# Side-chain swaps in a minibinder for a Treponema CheW-like protein

The target is a CheW-like domain-containing protein from an unclassified Treponema.

Target sequence: MSGETSSGSVMLVVFAAGDSFMAFDARSVGEVIRVPAITKAYGAPPYVLGVVNLRGRIITVIDLEAKLALNRTEASDPRLLVIEERGGEAVGVYVPALRDVLEVDSSEILPVRADSNGGDADCVIGTLRREDILAAVLDPKRTLAA

Starting binder: MRELEEIVYELVRAFYDSLQAGESPKEAFRRFKEVMRENASPEEVELFRRFLEERYGVSLEKLRKMSLIQLLTIFNHAFHVVEEEEKRRQ

This is the structural model for those sequences.
Amino acid sequence: MSGETSSGSVMLVVFAAGDSFMAFDARSVGEVIRVPAITKAYGAPPYVLGVVNLRGRIITVIDLEAKLALNRTEASDPRLLVIEERGGEAVGVYVPALRDVLEVDSSEILPVRADSNGGDADCVIGTLRREDILAAVLDPKRTLAA
Amino acid sequence: MRELEEIVYELVRAFYDSLQAGESPKEAFRRFKEVMRENASPEEVELFRRFLEERYGVSLEKLRKMSLIQLLTIFNHAFHVVEEEEKRRQ
């Protein structure tokens, strides 16, 4: 469907990861919760921390810093960002520190140039600067792809 | 001496070209430094260094230790800043 999305305002969930700030569009984030007890999953890739039972749903938990091969950030306010994917599955994204939820004008999200979409950073769709925050805005699908 | 915008564009472009060619962030940064050394005067290098420190709080040495996402975030923002400054002059 090519219907209008909000063209003037975007809500971003901003968090620290890898010596940097990063963000997901809040419409991709079903909820932000404290990290529950995680049950280890055998045979999973090393960036998979395990699963959690969230009100009867079994949610795979991915360590974002490991998934993206980032430096480790001190876990000062760790959270699980529950990403709702089309197709009905949800994934929990572990981040070491929630920073803020910001409402920004879509024009403040500076698009990544096409010639920079190669390699390990192809999940970055834009960048945002707000006061002391300089953040990469991530595409959840590309970020979570195996 | 070139304008700051031209300096930033050329140096940032070298970094992006290396990444697009599949080189690691470390290799891309080394190529960026090589282009800076070969194609920028000492005065132009100082302008770029001050641009990074004043706007991002980042030294040239710190760039070497950054992840690809962090480098892309800084350089993408820097590129857009210089494009907007160029538009204002018109």
């Amino acid at each position: 469907m090519s219907g209008e999305t909000s063209s003037g305002s975007v809500m971003l969930v901003v968090f620290a990861a890898g010596d940097s700030f990063m963000a997901f569009d809040a419409r991709s984030v079903g909820e932000v919760i404290r990290v529950p007890a995680i049950t280890k999953a055998y045979g999973a890739p090393p960036y998979v921390l395990g699963v959690v039972n969230l009100r009867g749903r079994i949610i795979t938990v991915i360590d974002l810093e490991a998934k993206l091969a980032l430096n480790r950030t001190e876990a000062s306010d760790p959270r699980l960002l529950v990403i709702e994917e089309r197709g009905g599955e949800a994934v929990g994204v572990y981040v070491p520190a929630l920073r803020d939820v910001l409402e920004v004008d879509s024009s403040e999200i500076l698009p990544v140039r096409a010639d920079s979409n190669g390699g390990d950073a192809d999940c970055v769709i834009g960048t945002l600067r707000r006061e002391d925050i300089l953040a990469a805005v991530l595409d959840p699908k590309r970020t979570l792809a195996a | 001496m070139r304008e700051l915008e031209e300096i930033v564009y050329e140096l940032v472009r070298a970094f992006y070209d290396s990444l697009q060619a599949g080189e690691s962030p470390k290799e891309a940064f080394r190529r960026f430094k090589e282009v800076m050394r070969e194609n920028a005067s000492p005065e132009e290098v100082e302008l770029f260094r001050r641009f990074l420190e004043e706007r991002y709080g980042v030294s040239l040495e710190k760039l070497r230790k950054m992840s690809l996402i962090q480098l892309l975030t800084i350089f993408n923002h820097a590129f857009h800043v210089v494009e907007e400054e160029e538009k204002r002059r018109q």

All structures and outcomes here come from a prediction model, not from measurement, and real binding may differ.

## Round 1: S67L and L72W

The binder's Ser67 grazes target Leu70, while its Leu72 rests against target Val112 and Val124. What happens when both grow larger?

The pair is expected to hurt badly, so the starting binder remains the working design. The model finds no reliable placement on the target. Tryptophan may be too bulky beside the valines, though either swap could be responsible.

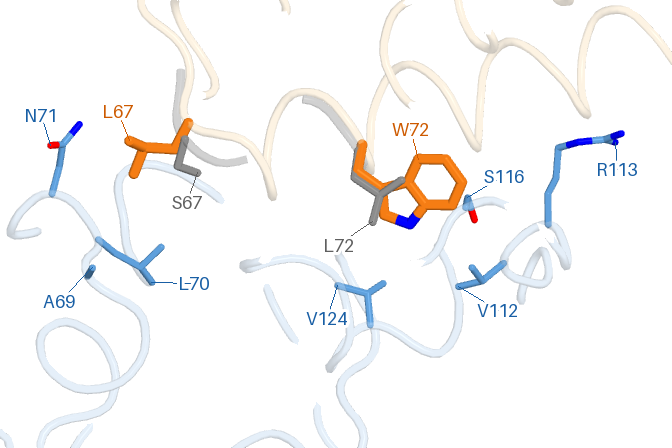
S67L and L72W near target Leu70, Val112 and Val124, with old side chains gray, new ones orange and target residues blue. Dashes in these pictures mark polar contacts in a single prediction; a bond that most other predictions lack is treated as absent in the text.

## Round 2: H77V and F79L

On the binder's last helix, His77 lies against target Arg129 and Leu134, and Phe79 against target Arg113. Can smaller aliphatic side chains replace these rings?

This variant is far less likely to bind, by the model, and has no dependable docked position. Valine may be too short to cover Arg129 and Leu134, but this round cannot separate the swaps.

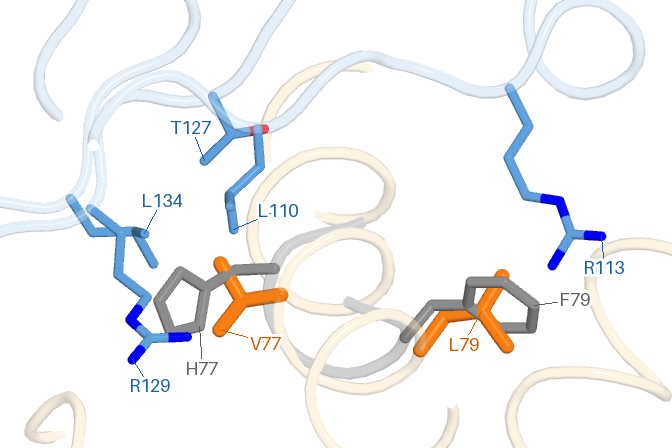
H77V and F79L with target Arg113, Arg129 and Leu134.

## Round 3: Y56M

Tyr56, in the binder's third helix, packs against target Leu134. Will methionine serve there?

The swap is predicted to be very harmful, leaving no convincing complex. Both residues can make hydrophobic contact, so the shape and rigidity of the ring probably matter.

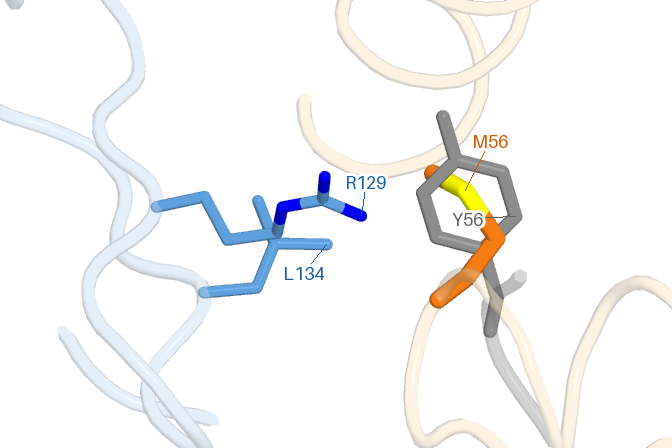
Y56M with target Arg129 and Leu134.

## Round 4: I69K and N76I

Binder Ile69 sits among target Met22, Leu68, Ala121 and Val124. Binder Asn76 touches target Val112 and hydrogen-bonds to Thr127 and the backbone of Leu110 and Pro111. What if the nonpolar position becomes charged and the polar one nonpolar?

Binding is expected to suffer severely, and the binder's placement becomes uncertain. Either swap might explain it: lysine brings charge to a greasy patch, and isoleucine's side chain cannot form hydrogen bonds.

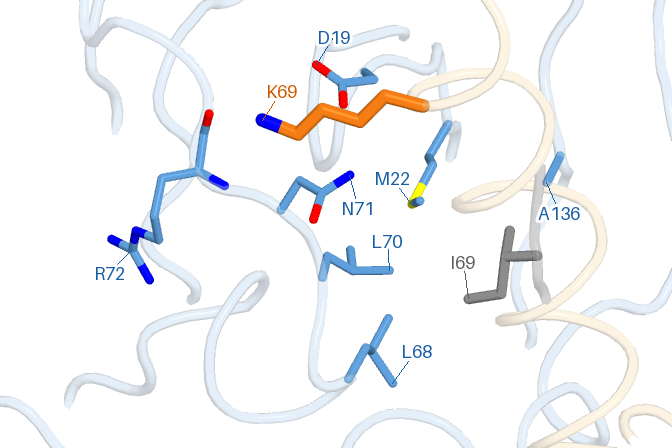
I69K laid onto the earlier design's pose, near target Met22, Leu68 and Ala136.

## Round 5: E83W

Glu83, late in the binder's last helix, has no lasting contact with the target. What does a large aromatic residue do here?

The swap is predicted to be harmless but brings no gain, and is not kept. Trp83 also makes no stable contact, which probably explains the indifference.

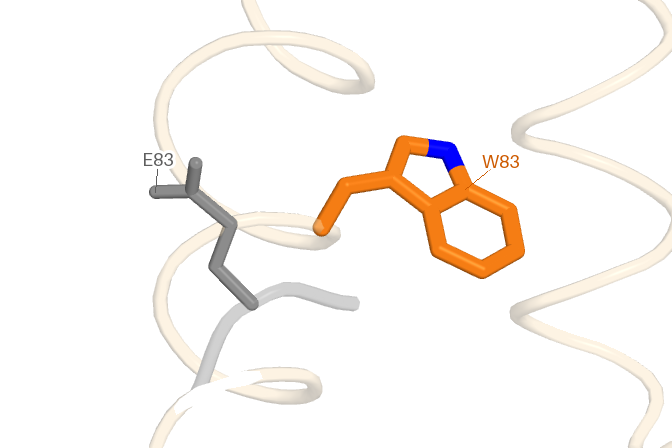
E83W with the old binder laid onto the new pose and no target residue near enough to draw.

## Round 6: N76S

Binder Asn76 bonds to target Thr127 and the backbone of the loop at Leu110 and Pro111. Can a smaller polar residue do that job?

The swap is expected to hurt. Ser76 only brushes target Pro111, Val112, Arg113 and Thr127, and a new contact between binder Thr73 and target Ala136 does not compensate. Polarity alone seems insufficient without the reach and bonding pattern of asparagine's amide.

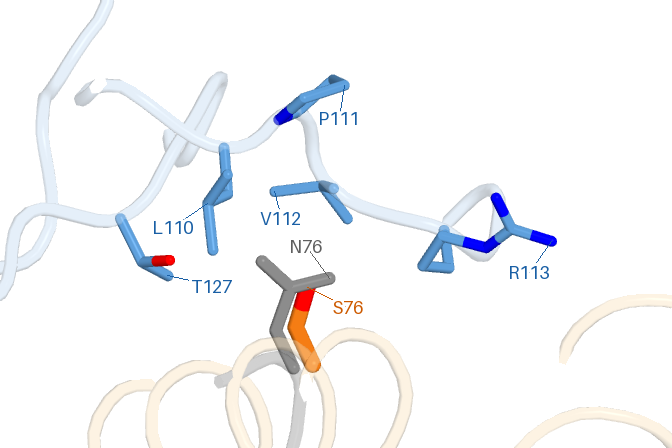
N76S with target Leu110, Pro111, Val112, Arg113 and Thr127.

## Round 7: Y56K and H80Y

Binder Tyr56 covers target Leu134, while binder His80 leans on target Leu110 and Pro111 and bonds to the latter's backbone. How do lysine and tyrosine fare in their places?

By the model, the variant is much less likely to bind, with no trustworthy arrangement on the target. Since Y56M alone was very harmful, losing the Tyr56 ring could be explanation enough. The effect of H80Y remains open.

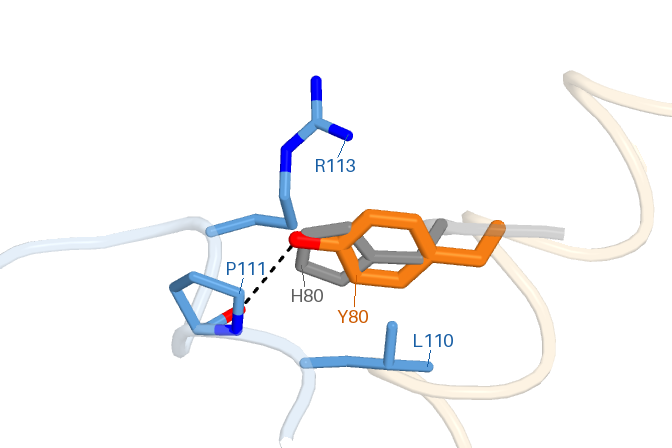
H80Y with target Leu110, Pro111 and Arg113.

## Round 8: I69V and N76W

Binder Ile69 occupies the patch around target Met22 and Val124, and binder Asn76 bonds to the target's loop and Thr127. What follows from shrinking one and enlarging the other?

Together the swaps are predicted to be very harmful, and no credible complex emerges. Tryptophan probably cannot reproduce asparagine's bonds in that space, while valine's contribution is unknown.

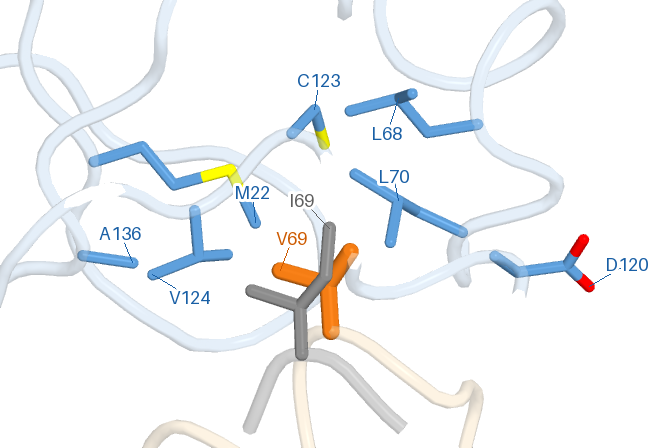
I69V with target Met22, Leu68, Val124 and Ala136.

## Round 9: N76F and H77M

Next to the binder's hydrogen-bonding Asn76, His77 contacts target Arg129 and Leu134. Can both positions become hydrophobic?

This is expected to hurt greatly, and the model cannot place the binder with confidence. Every replacement of Asn76 so far accompanies a loss, suggesting that its amide matters, although Met77 may contribute too.

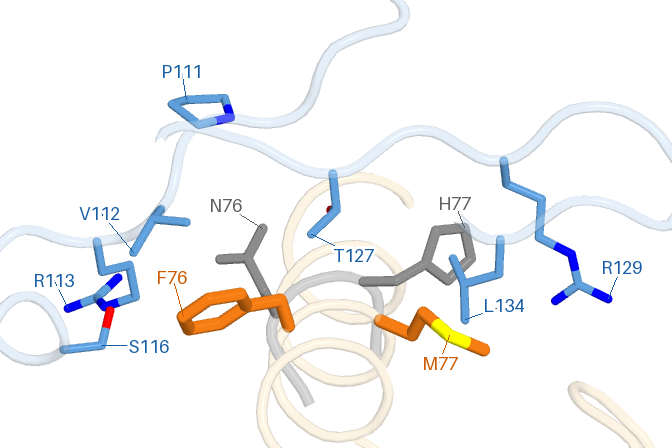
N76F and H77M laid onto the earlier design's pose, near target Pro111, Thr127, Arg129 and Leu134.

## Round 10: Y16F and H80Y

Tyr16, in the binder's first helix, has no persistent target contact, and binder His80 meets target Leu110 and Pro111. What happens with phenylalanine at 16 and tyrosine at 80?

The pair is predicted to be helpful and enters the working design. Phe16 packs against target Ser116. Tyr80 preserves histidine's contacts, including the backbone bond, and also reaches target Arg113. Binder Asn76 gains a bond to the Arg113 backbone but loses contact with target Val112.

Broader coverage of this loop may explain the gain, though neither swap can claim it alone. The result also points to Y56K as the likelier problem in round 7.

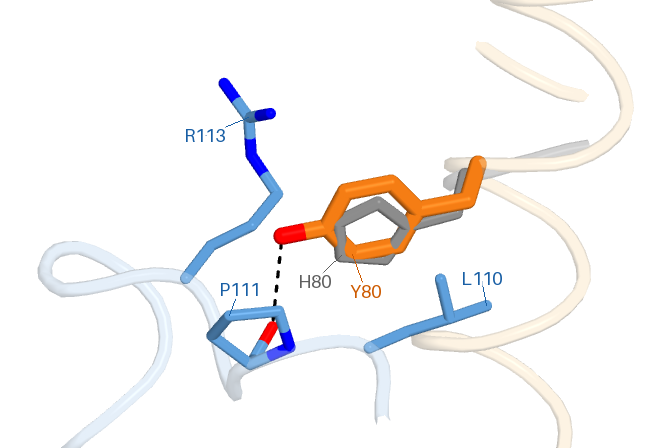
H80Y with target Leu110, Pro111 and Arg113.

## Round 11: V82A

Val82, on the binder's last helix, makes no regular contact with the target. Does trimming it matter?

The model expects essentially no difference, and the working design keeps valine. Ala82 also stays clear of the target, so the interface apparently has little to gain or lose.

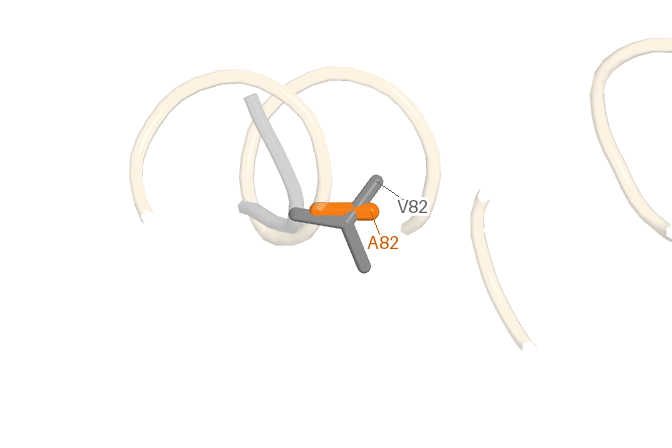
V82A, with no target residue near enough to draw.

## Round 12: R55E

Arg55, in the binder's third helix, hydrogen-bonds through its backbone to target Arg129. What does reversing its charge do?

The swap is predicted to be neutral and is left behind. Glu55 makes the same backbone bond, which probably explains why the side chain's charge matters so little.

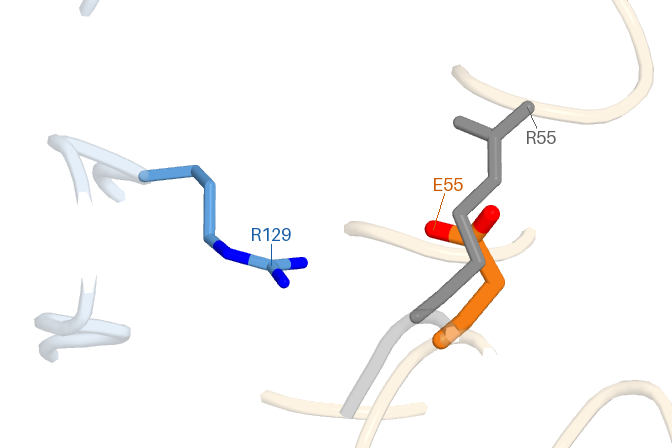
R55E beside target Arg129.

## Round 13: F79L

Binder Phe79 lies against target Arg113. How does leucine fare as a single swap?

The binder is now more likely to bind, by the model, and Leu79 is carried forward. It keeps the Arg113 contact. In the first helix, binder Arg13 gains a hydrogen bond to target Ser116, and binder Gln20 one to the backbone of target Asn117.

The smaller side chain may let the loop settle closer to that helix. H77V now looks the likelier culprit in round 2, although the working design has changed since then.

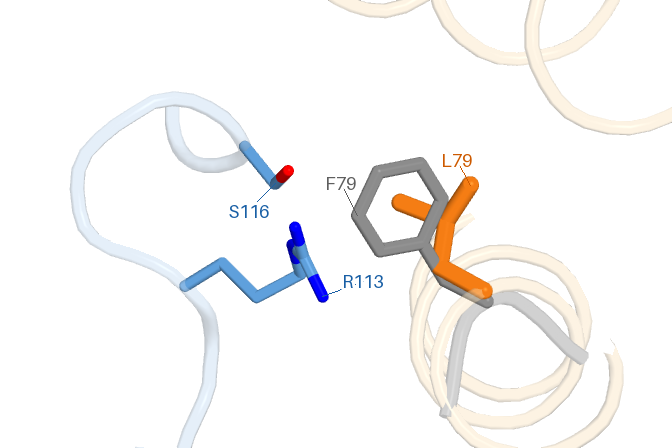
F79L with target Arg113 and Ser116.

## Round 14: Q70K

Gln70, early in the binder's last helix, touches target Asp19 and Ser20 and bonds to the Asp19 backbone. What does a positive charge do here?

It is expected to help, and joins the working design. Lys70 keeps the backbone bond and packing with Asp19, though not the Ser20 contact. Binder Ser67 now bonds to Asp19 through both backbone and side chain. Lysine may suit this acidic neighbor, but no salt bridge appears, so the gain may come through Ser67.

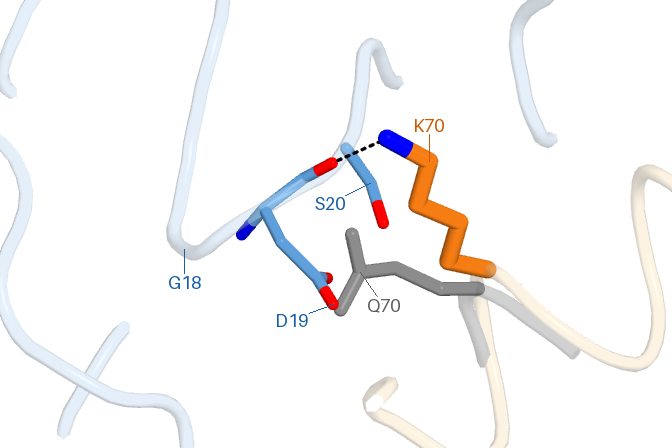
Q70K with target Gly18, Asp19 and Ser20.

## Round 15: Q20R

Binder Gln20 rests against target Asp115. How does arginine fare beside this acidic residue?

The swap is predicted to be harmless, without benefit, so glutamine stays. Arg20 simply packs against Asp115 as well. Placing opposite charges close together does not guarantee a salt bridge.

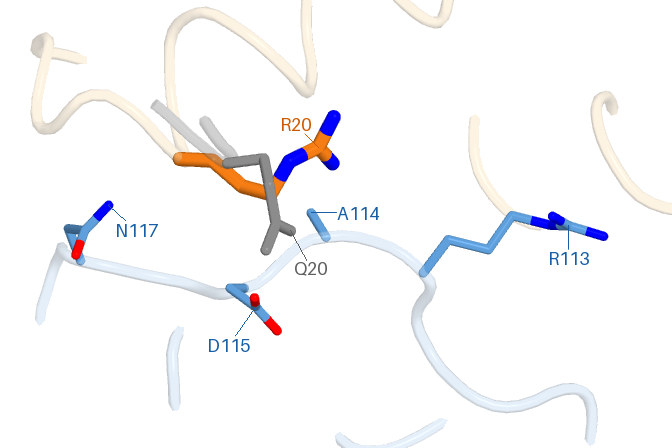
Q20R with target Arg113, Ala114, Asp115 and Asn117.

## Round 16: E5K and Q20R

In the binder's first helix, Glu5 has no steady partner on the target, while Gln20 touches target Asp115. What if both become positively charged?

The combination is expected to help, and both swaps are kept. Arg20 now bonds to the backbone of target Ala114 and Asn117. Binder Tyr9 bonds to target Arg113, and binder Phe16 extends onto target Asp115 and Asn117, while binder Ile69 loses touch with target Leu68.

Since Q20R alone was neutral, Lys5 appears to matter, at least alongside Arg20. It makes no stable target contact, however, so the contacts do not explain its role.

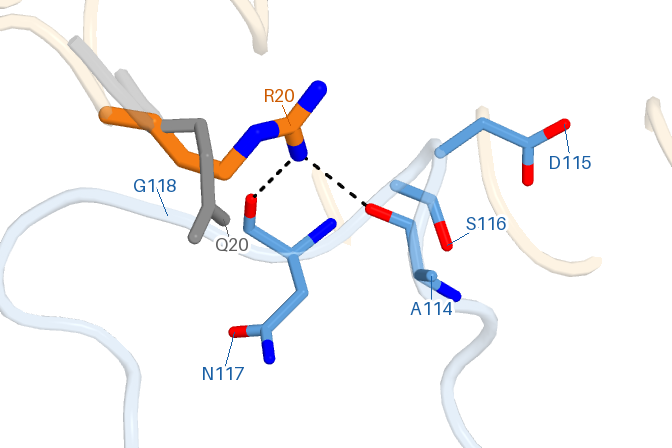
Q20R with the old binder laid onto the new pose, near target Ala114, Asp115 and Asn117.

## What this target wants from a binder

The best design carries E5K, Y16F, Q20R, Q70K, F79L and H80Y. It is far more likely to bind than the starting binder, by the model, and its interface is predicted with confidence.

Final binder: MRELKEIVYELVRAFFDSLRAGESPKEAFRRFKEVMRENASPEEVELFRRFLEERYGVSLEKLRKMSLIKLLTIFNHALYVVEEEEKRRQ

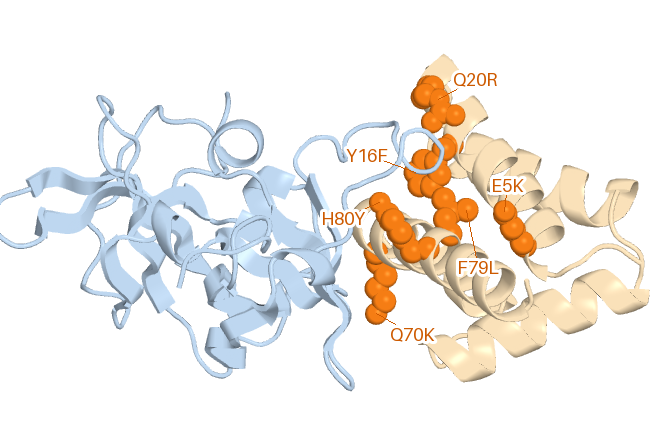
The whole final complex, with the target pale blue, the binder pale orange and side chains that differ from the start as orange spheres.

The predictions favor keeping the core of the binder's last helix. Hydrophobic Ile69 and Leu72 cover target Met22, Val112 and Val124, and Asn76 bonds to target Thr127 and the adjoining loop. Binder Tyr56, Thr73 and His77 gather around target Leu134. Support is firmest for tyrosine at 56 and asparagine at 76, since positions 69, 72 and 77 change only in pairs and 73 is untested.

Around that core, the predictions favor wider contact with the target's loop from Leu110 to Gly119. Leucine suits binder position 79, with aromatic Phe16 and Tyr80 supported as a pair, and likewise Arg20 with Lys5. Near target Asp19, lysine is preferred at binder position 70, alongside the hydrogen-bonding Ser67.

The model argues against replacing the Tyr56 ring with a flexible chain or shortening Asn76. Less certainly, it disfavors hydrophobic residues at 76, charge at 69, extra bulk at 72 and losing histidine at 77. The swaps tried at binder positions 55, 82 and 83 offer no expected gain, although the retained Glu83 forms a salt bridge with target Arg113 in the final complex.